Editing a minibinder against a BtpA family protein

The target was a bacterial BtpA family membrane complex biogenesis protein.

Target sequence: MTSSATNDPPRRGSKMTAHDIFGMDKSLVGMIHLLPLPGSPMGCDSLQKVIDRASREAEMLRDAGFDALLIENTHDRPYLMRNVGPEAVAAMTAVARVIRTDHDAPLGIQMLAGDNRAALSVALACDAQFIRAEGFVFASVADEGIFSDADAGPLLRYRRHIGAEHIAVLADIQKKHSSHAITSDCDTWDHACAADYCLADGLVLTGKTTGSAIRTGDLESARQAVGLPLCVGSGVTAEAAPNLFKHADALIVGSSIKRRGDWQNEMLPELLEQFGATKP

Starting binder sequence: MKKTATPEQKERYEKQADEFVDIHLRVRNGEAPSENLGDEQALLNWMDLGPYRKRYHDAYMKVKEGEFTEEDAEELQAAFDEFMAKVEEILAAS

Co-folded model of the target and the binder:
């Protein structure tokens, strides 16, 4: 097996660049929303259908010029907090291994909700290059409940324990707004600084709701606060992408390449084509 | 009295923001004034810039939000100048 993903030793004091993670300085990352996995409340039709759909979407994304791929168990809602079952891990691994075999693009793993250890385990097994980690710093409130303990300490010890230090951890930082008094005095600057202090390899910023545009002010705040690669994790459209690349190193594209902008729907070639001229 | 930025002010503020980002990242990475500044010293220098970066950032966001007073504009320029002076101090000591 040939993989650009297994080449670097664990770093000491070194900072990963966007190029180290994604293979280039400005990247379009295509999100693959996996069909329901075994054990999902929505019911898995068959793992082979999950694999076939994911493989087709990976090919469509790469044919359209997307630089990297990210797979996520999006249809497994409602999600388990931090502790998915071994059946979900095994299924995700099977899917990711097929994609890794067929494509040399950088590959990322996100295991909802916030099972960052599972994501690292899949990434290691599949020669993936990064994970998207939820609840890395600060406590937060999500649809799934309260992430009461920040994951940075345990997750990075786990990464070292399994020999996965070459796999980048891209930390989702919470939107600034919260109705809880404890988090209302922390802005994007504070969240970015905390993630950097806790040794994240990059940041993912999102809009307030699924599909909503991120405020460029939040990207500017993160860029002014830290030296980490910055990724936009929601609300990326072909129209917004050129402006977002002024402030971010990678754009994770999900719902806007799906019919009617709904992540639950099929990926459409004509929507993918819209991204063909968005990179600097 | 609040105003919006003139075209000349907008260009200046954007240029200064770009310079701010470039400089603090180079300090963080140990690249200013030369490569191979040790990782520990680069981090310490970058941490020393923290209050200056925060002052500039807070002033910049106030002006960026659209309407601002002359006092806001003066604070932004003072914060940028102080940040640059601190960078020079750090580099001279390295």
């Amino acid at each position: 097996m040939t993989s650009s993903a297994t080449n670097d030793p664990p770093r000491r004091g070194s900072k990963m660049t966007a190029h180290d993670i994604f293979g280039m300085d400005k990247s379009l990352v295509g999100m693959i929303h996996l069909l329901p996995l075994p054990g999902s409340p929505m019911g898995c039709d068959s793992l082979q259908k999950v694999i076939d759909r994911a493989s087709r979407e990976a090919e469509m994304l790469r044919d359209a010029g997307f630089d990297a791929l990210l797979i996520e168990n999006t249809h497994d809602r409602p999600y388990l907090m931090r502790n998915v079952g071994p059946e979900a891990v095994a299924a995700m691994t099977a899917v990711a291994r097929v994609i890794r075999t067929d494509h040399d693009a950088p590959l990322g793993i996100q295991m909802l909700a916030g099972d960052n250890r599972a994501a690292l385990s899949v990434a290691l097994a599949c020669d993936a290059q990064f994970i998207r980690a939820e609840g890395f710093v600060f406590a937060s409130v999500a649809d799934e409940g309260i992430f009461s303990d920040a994951d940075a300490g345990p997750l990075l010890r786990y990464r070292r324990h399994i020999g996965a230090e070459h796999i980048a951890v891209l930390a989702d930082i919470q939107k600034k707004h919260s109705s809880h008094a404890i988090t209302s005095d922390c802005d994007t600057w504070d969240h970015a600084c905390a993630a950097d202090y806790c040794l994240a390899d990059g940041l993912v910023l999102t809009g307030k709701t699924t599909g909503s545009a991120i405020r460029t002010g939040d990207l500017e705040s993160a860029r002014q606060a830290v030296g980490l690669p910055l990724c936009v994790g929601s609300g990326v459209t072909a129209e917004a992408a050129p402006n977002l690349f002024k402030h971010a190193d990678a754009l994770i594209v999900g719902s806007s390449i799906k019919r009617r902008g709904d992540w639950q729907n099929e990926m459409l070639p004509e929507l993918l084509e819209q991204f063909g001229a968005t990179k600097p | 009295m609040k105003k919006t930025a003139t075209p000349e002010q907008k260009e200046r503020y954007e240029k200064q923001a770009d310079e701010f980002v470039d400089i603090h990242l180079r300090v963080r990475n140990g690249e200013a004034p030369s490569e191979n500044l040790g990782d520990e010293q680069a981090l310490l220098n970058w941490m020393d810039l923290g209050p200056y970066r925060k002052r500039y950032h807070d002033a910049y966001m106030k002006v960026k939000e659209g309407e601002f007073t002359e006092e806001d504009a003066e604070e932004l320029q003072a914060a940028f100048d102080e940040f640059m002076a601190k960078v020079e101090e750090i580099l001279a000591a390295s």

All structures and binding outcomes here were predicted by computation, and none was measured.

According to the prediction, Y56H made the binder worse at holding the target. Y56, in the binder's second helix, had only grazed target Q224, and the mutant could not be placed reliably. So slight a contact does not explain the loss. The starting design remained the incumbent, the best so far and the basis for the next edit.

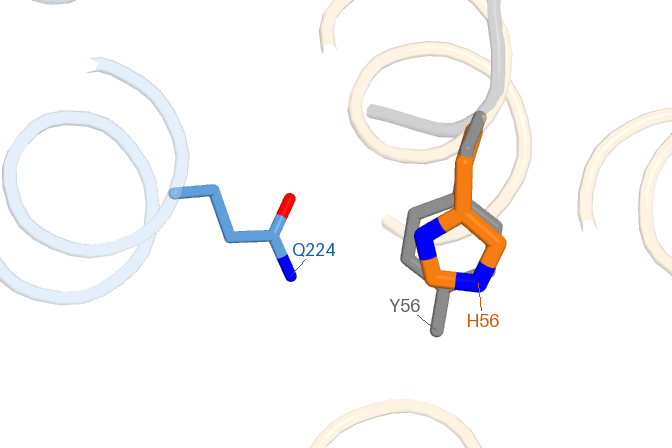
Y56H laid onto the earlier pose near target Q224, with the old side chain gray, the new one orange and the target's residues blue. These views use one predicted model apiece and draw its polar contacts as dashes; some don't hold up in repeat predictions, and the text doesn't count them.

H57N likely gave a far poorer binder than the incumbent. From the second helix, H57 had rested against target W189 and S221 and hydrogen-bonded to S221 and Q224. The mutant had no dependable pose. Asparagine can also form hydrogen bonds, but it probably lacked the ring's reach and packing surface.

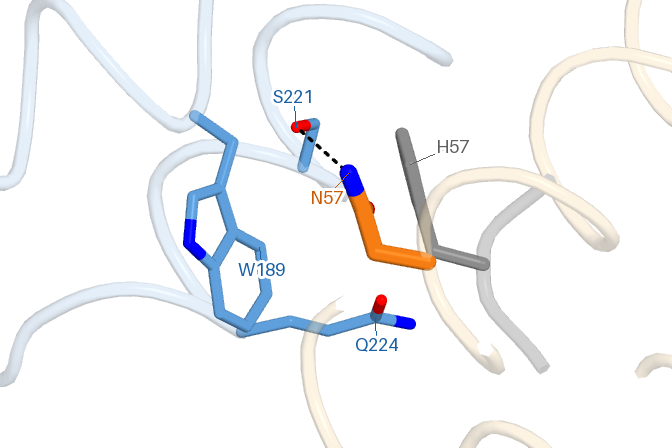
H57N with target W189, S221 and Q224.

Introducing R53I was predicted to lower binding sharply. R53, also in the second helix, had lain against target W189 and hydrogen-bonded to the backbone of A225. With isoleucine, the binder's placement became uncertain. A short, branched hydrocarbon cannot donate that bond, which may account for the loss.

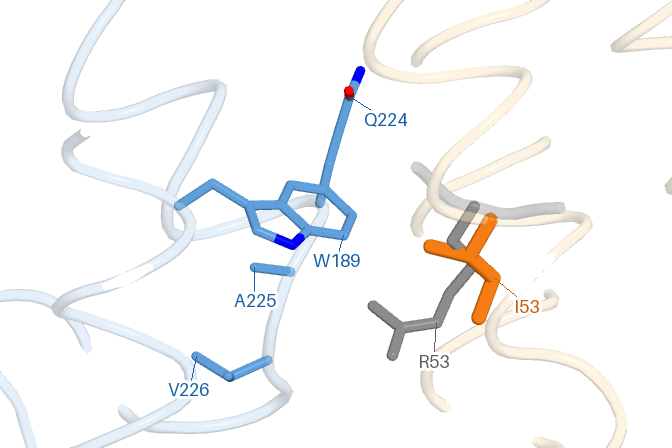
R53I with target W189, Q224, A225 and V226.

K54F made the modelled binder much worse at holding the target. In the second helix, K54 had formed a salt bridge with target D187 and leaned on W189. No trustworthy pose emerged for the mutant. Lysine offers a flexible hydrocarbon stem with a charged tip, and a rigid, neutral ring apparently could not replace it.

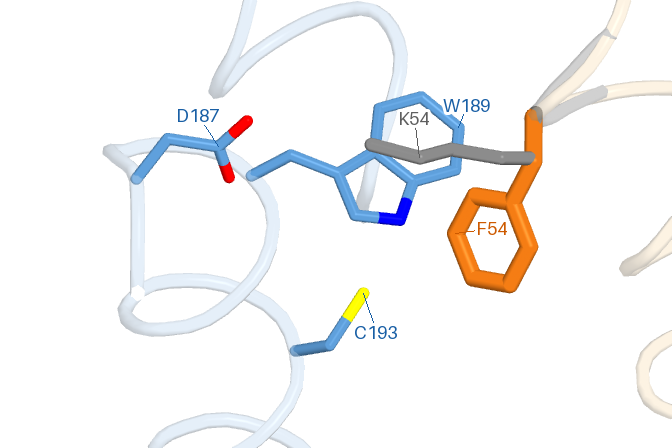
K54F laid onto the earlier pose, with target D187, W189 and C193.

With A17E, the binder was likely far poorer than the incumbent. A17, in the first helix, had just brushed target Q224, and the mutant found no convincing fit. Glutamate may have been too bulky for a spot that suited alanine, though the old contact alone does not show this.

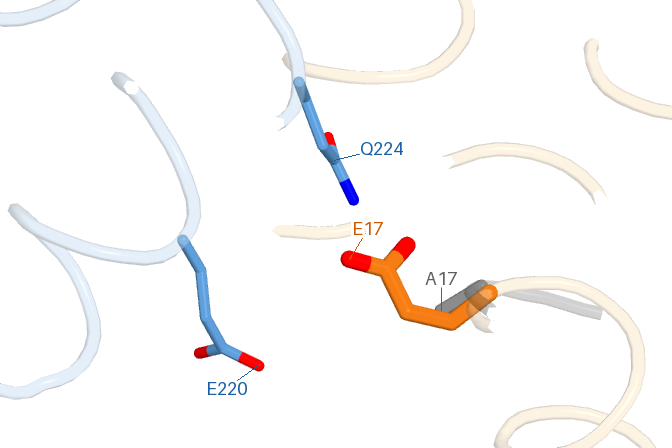
A17E laid onto the earlier pose, with target E220 and Q224.

Introducing R53E lowered predicted binding. Glutamate lost arginine's hydrogen bond to the backbone of target A225 and only skimmed W189, and the pose shifted. Binder F20 and H24 moved against target W189, and H24 switched its backbone partner from target Q224 to A225. Binder Y60 lost its hydrogen bond to target E220, while binder R28 left the similarly charged target K15. A carboxylate cannot donate to a backbone carbonyl, and the rearrangement seemingly did not make up the difference.

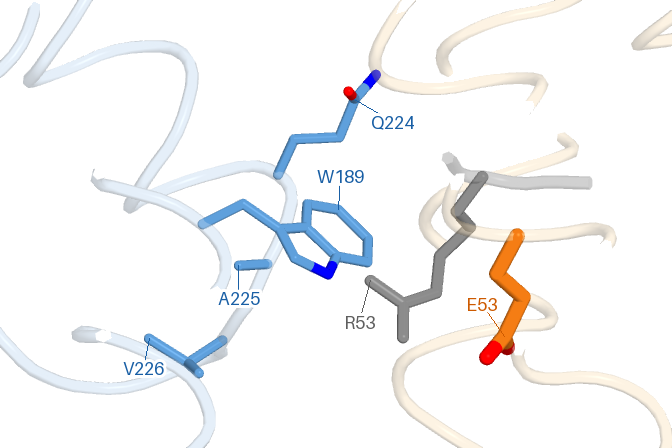
R53E with target W189, Q224, A225 and V226.

By the prediction, K54T left the binder far worse at holding the target. The mutant could not be positioned with confidence. Threonine is neutral and short, so it probably could neither replace the salt bridge to target D187 nor stretch along W189.

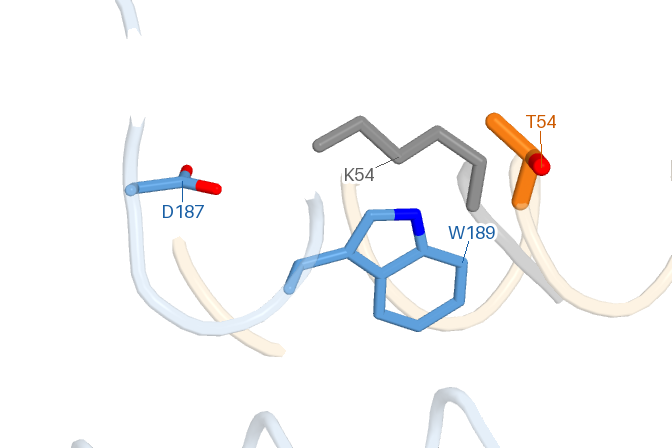
K54T with target D187 and W189.

K54W likely produced a much poorer binder than the incumbent, with no reliable pose. Aromatic rings and a small polar group had now both fared badly here, suggesting that the surface by target D187 and W189 preferred lysine's mix of length, flexibility and charge.

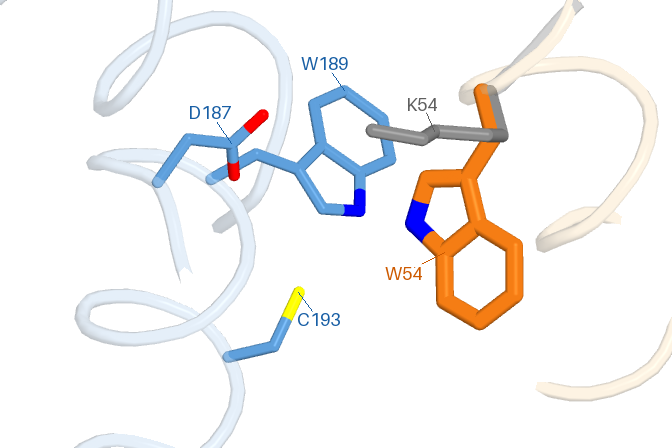
K54W laid onto the earlier pose, with target D187, W189 and C193.

Introducing F20N was expected to weaken binding greatly. F20, in the first helix, had pressed against target Q224, and the mutant's placement was unresolved. Although glutamine is polar, its stem and flat amide can support a ring, and small, polar asparagine probably could not cover them.

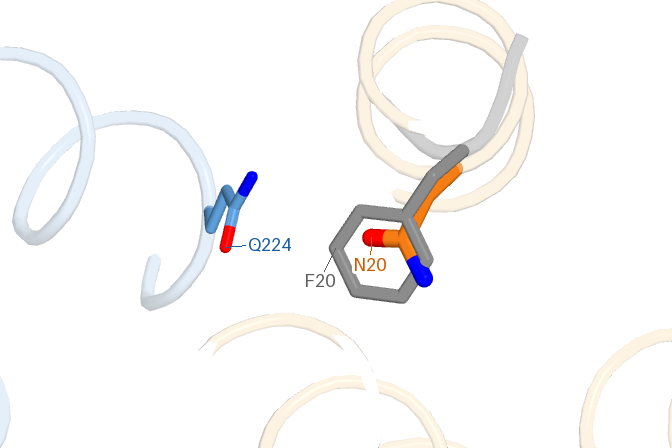
F20N laid onto the earlier pose, with target Q224.

According to the prediction, A32S made the binder better at holding the target. Neither alanine nor serine at this binder loop position kept a lasting contact with the target, so the contacts do not explain the gain. The mutant became the incumbent.

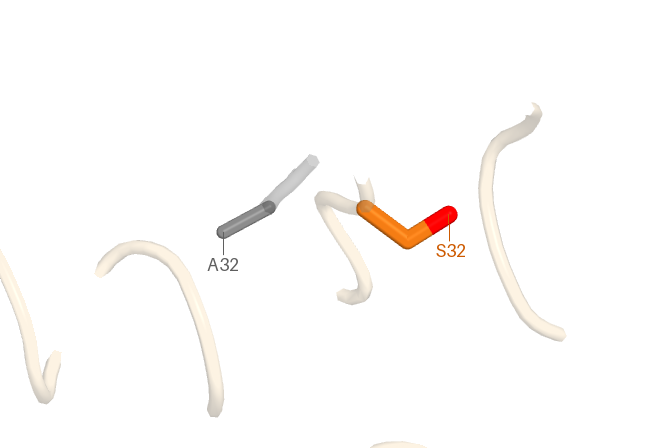
A32S with the old binder laid onto the new pose and no target residue near enough to draw.

H24F likely gave a better binder than the incumbent. H24, in the first helix, had hydrogen-bonded to the backbone of target Q224. Phenylalanine gave up that bond and lay across Q224, V226 and G227, where a target helix runs into a loop. Binder V21 and W46 settled against target R223 and V226, respectively. A like-charge approach between binder D58 and target D187 disappeared, while another appeared between binder E14 and target E220. Broader packing seems to have outweighed the lost bond, and H24F was carried forward with A32S.

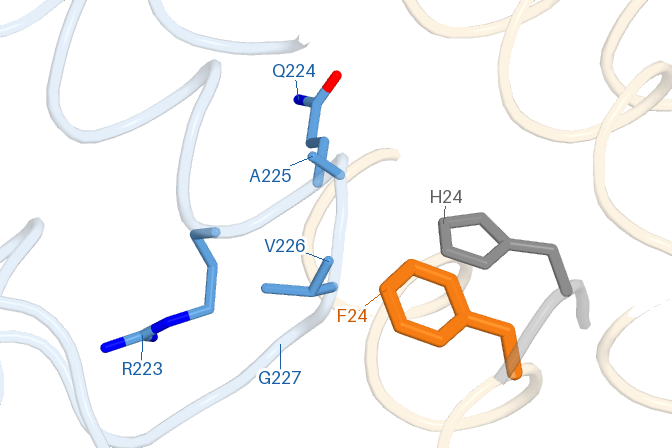
H24F with target R223, Q224, A225, V226 and G227.

Introducing R53K left predicted binding about the same. Lysine kept the hydrogen bond to the backbone of target A225, although binder E65 lost its bond to the backbone of target G217. Beside the isoleucine and glutamate results, this suggested that the position needed a long, positively charged donor. The incumbent kept arginine.

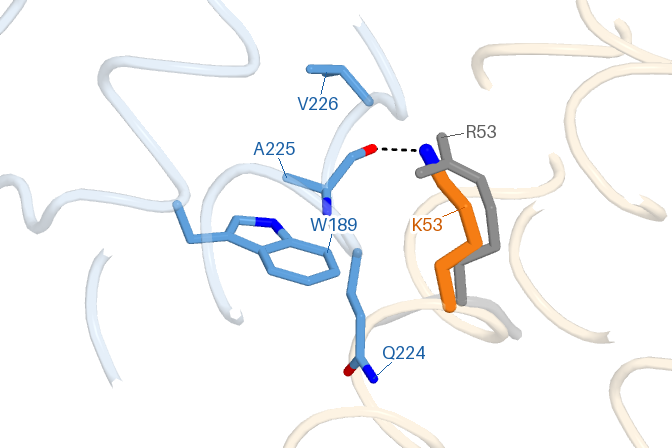
R53K with target W189, Q224, A225 and V226.

D39E made the modelled binder no better or worse at holding the target. D39, in the second helix, had lightly touched target R11, R12 and G13, and glutamate was just as tenuous against R11, G13 and S14. Extra length apparently mattered little at this loose edge, and the edit was not kept.

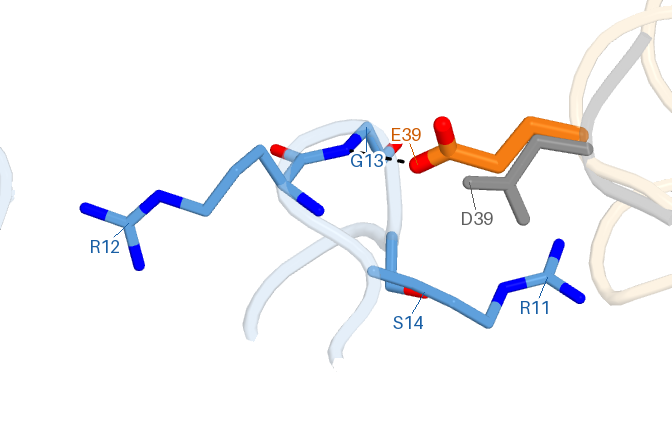
D39E with target R11, R12, G13 and S14.

With A17V, the binder was likely far poorer than the incumbent. Alanine's faint contact with target Q224 gave way to an uncertain pose. Since both charged glutamate and nonpolar valine did badly, size was the plausible common cause, whether the crowding arose at the interface or within the binder.

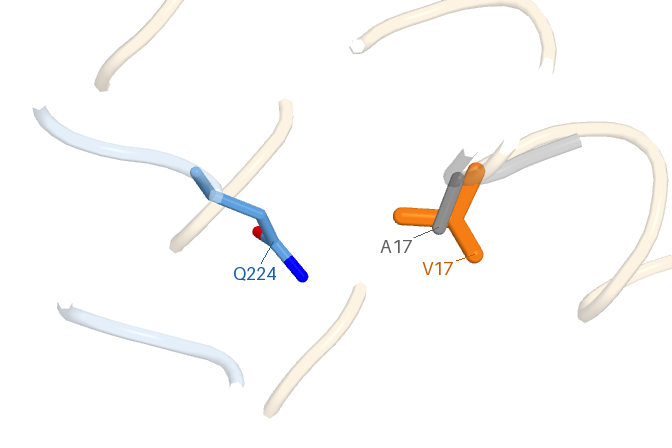
A17V with target Q224.

Introducing R53S cut predicted binding steeply, and no credible pose remained. Serine can donate a hydrogen bond, but it was probably too short to reach the backbone of target A225 as arginine and lysine had.

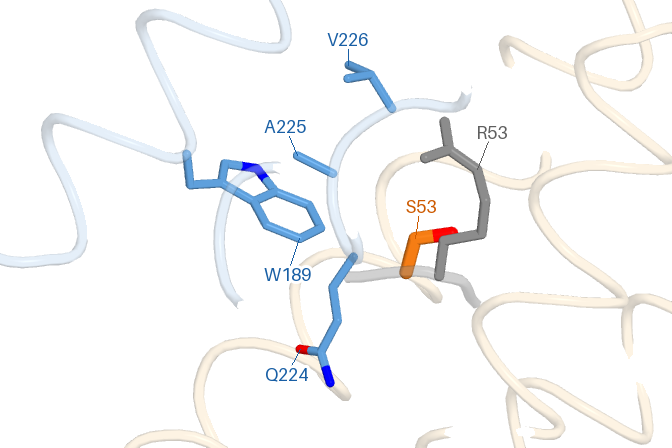
R53S with target W189, Q224, A225 and V226.

By the prediction, E65D left the binder about as good at holding the target. E65, in a binder loop, had formed a salt bridge with target R215 and a hydrogen bond to the backbone of G217, while sitting near the negatively charged E220. Aspartate made no persistent contact, and binder E14 no longer approached target E220. Lost attraction and relieved repulsion may have cancelled. The incumbent stayed unchanged.

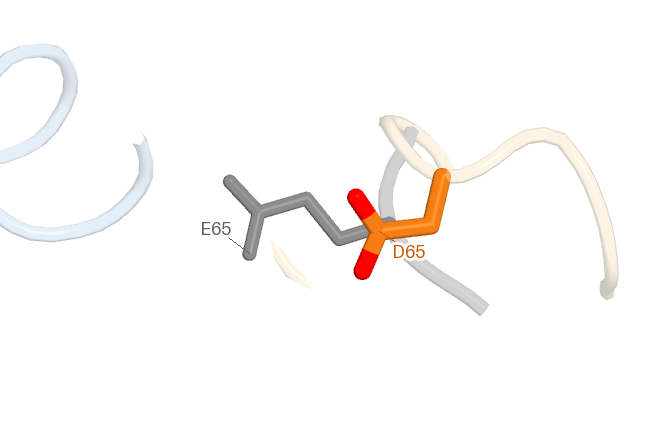
E65D with the old binder laid onto the new pose and no target residue near enough to draw.

K64F likely made a better binder than the incumbent. At the end of the second helix, K64 had formed a salt bridge with target E220, whereas phenylalanine nestled against T216, G217 and H247. Binder R28 and R53 gained hydrogen bonds to the backbones of target V226 and Q224, respectively, and binder H57 gained packing against Q224. In exchange, binder Y60 lost its hydrogen bond to target E220, and binder E65 its salt bridge to target R215. The ring may have seated the binder more snugly, and the edit was kept.

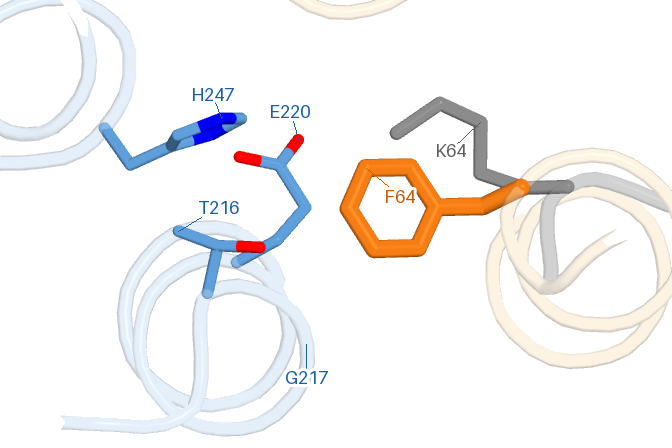
K64F with target T216, G217, E220 and H247.

The best design carried A32S, H24F and K64F. It was predicted to bind far better than the starting design, with a confidently modelled interface.

Final binder sequence: MKKTATPEQKERYEKQADEFVDIFLRVRNGESPSENLGDEQALLNWMDLGPYRKRYHDAYMKVFEGEFTEEDAEELQAAFDEFMAKVEEILAAS

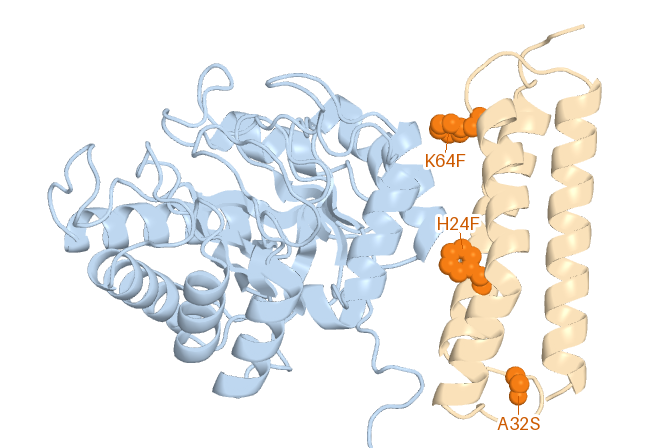
The whole final complex, with the target pale blue, the binder pale orange and the side chains that differ from the start as orange spheres.

The predictions favored a binder that covered the target helix around Q224 and the nearby W189. On the binder's first helix, that meant phenylalanine at positions 20 and 24 and a small alanine at 17. On the second, it meant a long, positive donor at 53 to reach the target backbone, lysine at 54 against target W189, histidine at 57 for both packing and hydrogen bonding, and phenylalanine at 64. Tyrosine at 56 and serine at 32 were also preferred, for unclear reasons. Binder V21, L25, W46, Y60 and M61 added packing, and D18 and R28 formed salt bridges with target R223 and D196, respectively, though none of these positions was edited.

The predictions argued against enlarging binder position 17, putting a short or acidic residue at 53, an aromatic ring or threonine at 54, or asparagine in place of the rings at 20 and 57. They favored trading a polar contact for a ring at 24 and 64, where the ring found a broader patch of the target to lie against.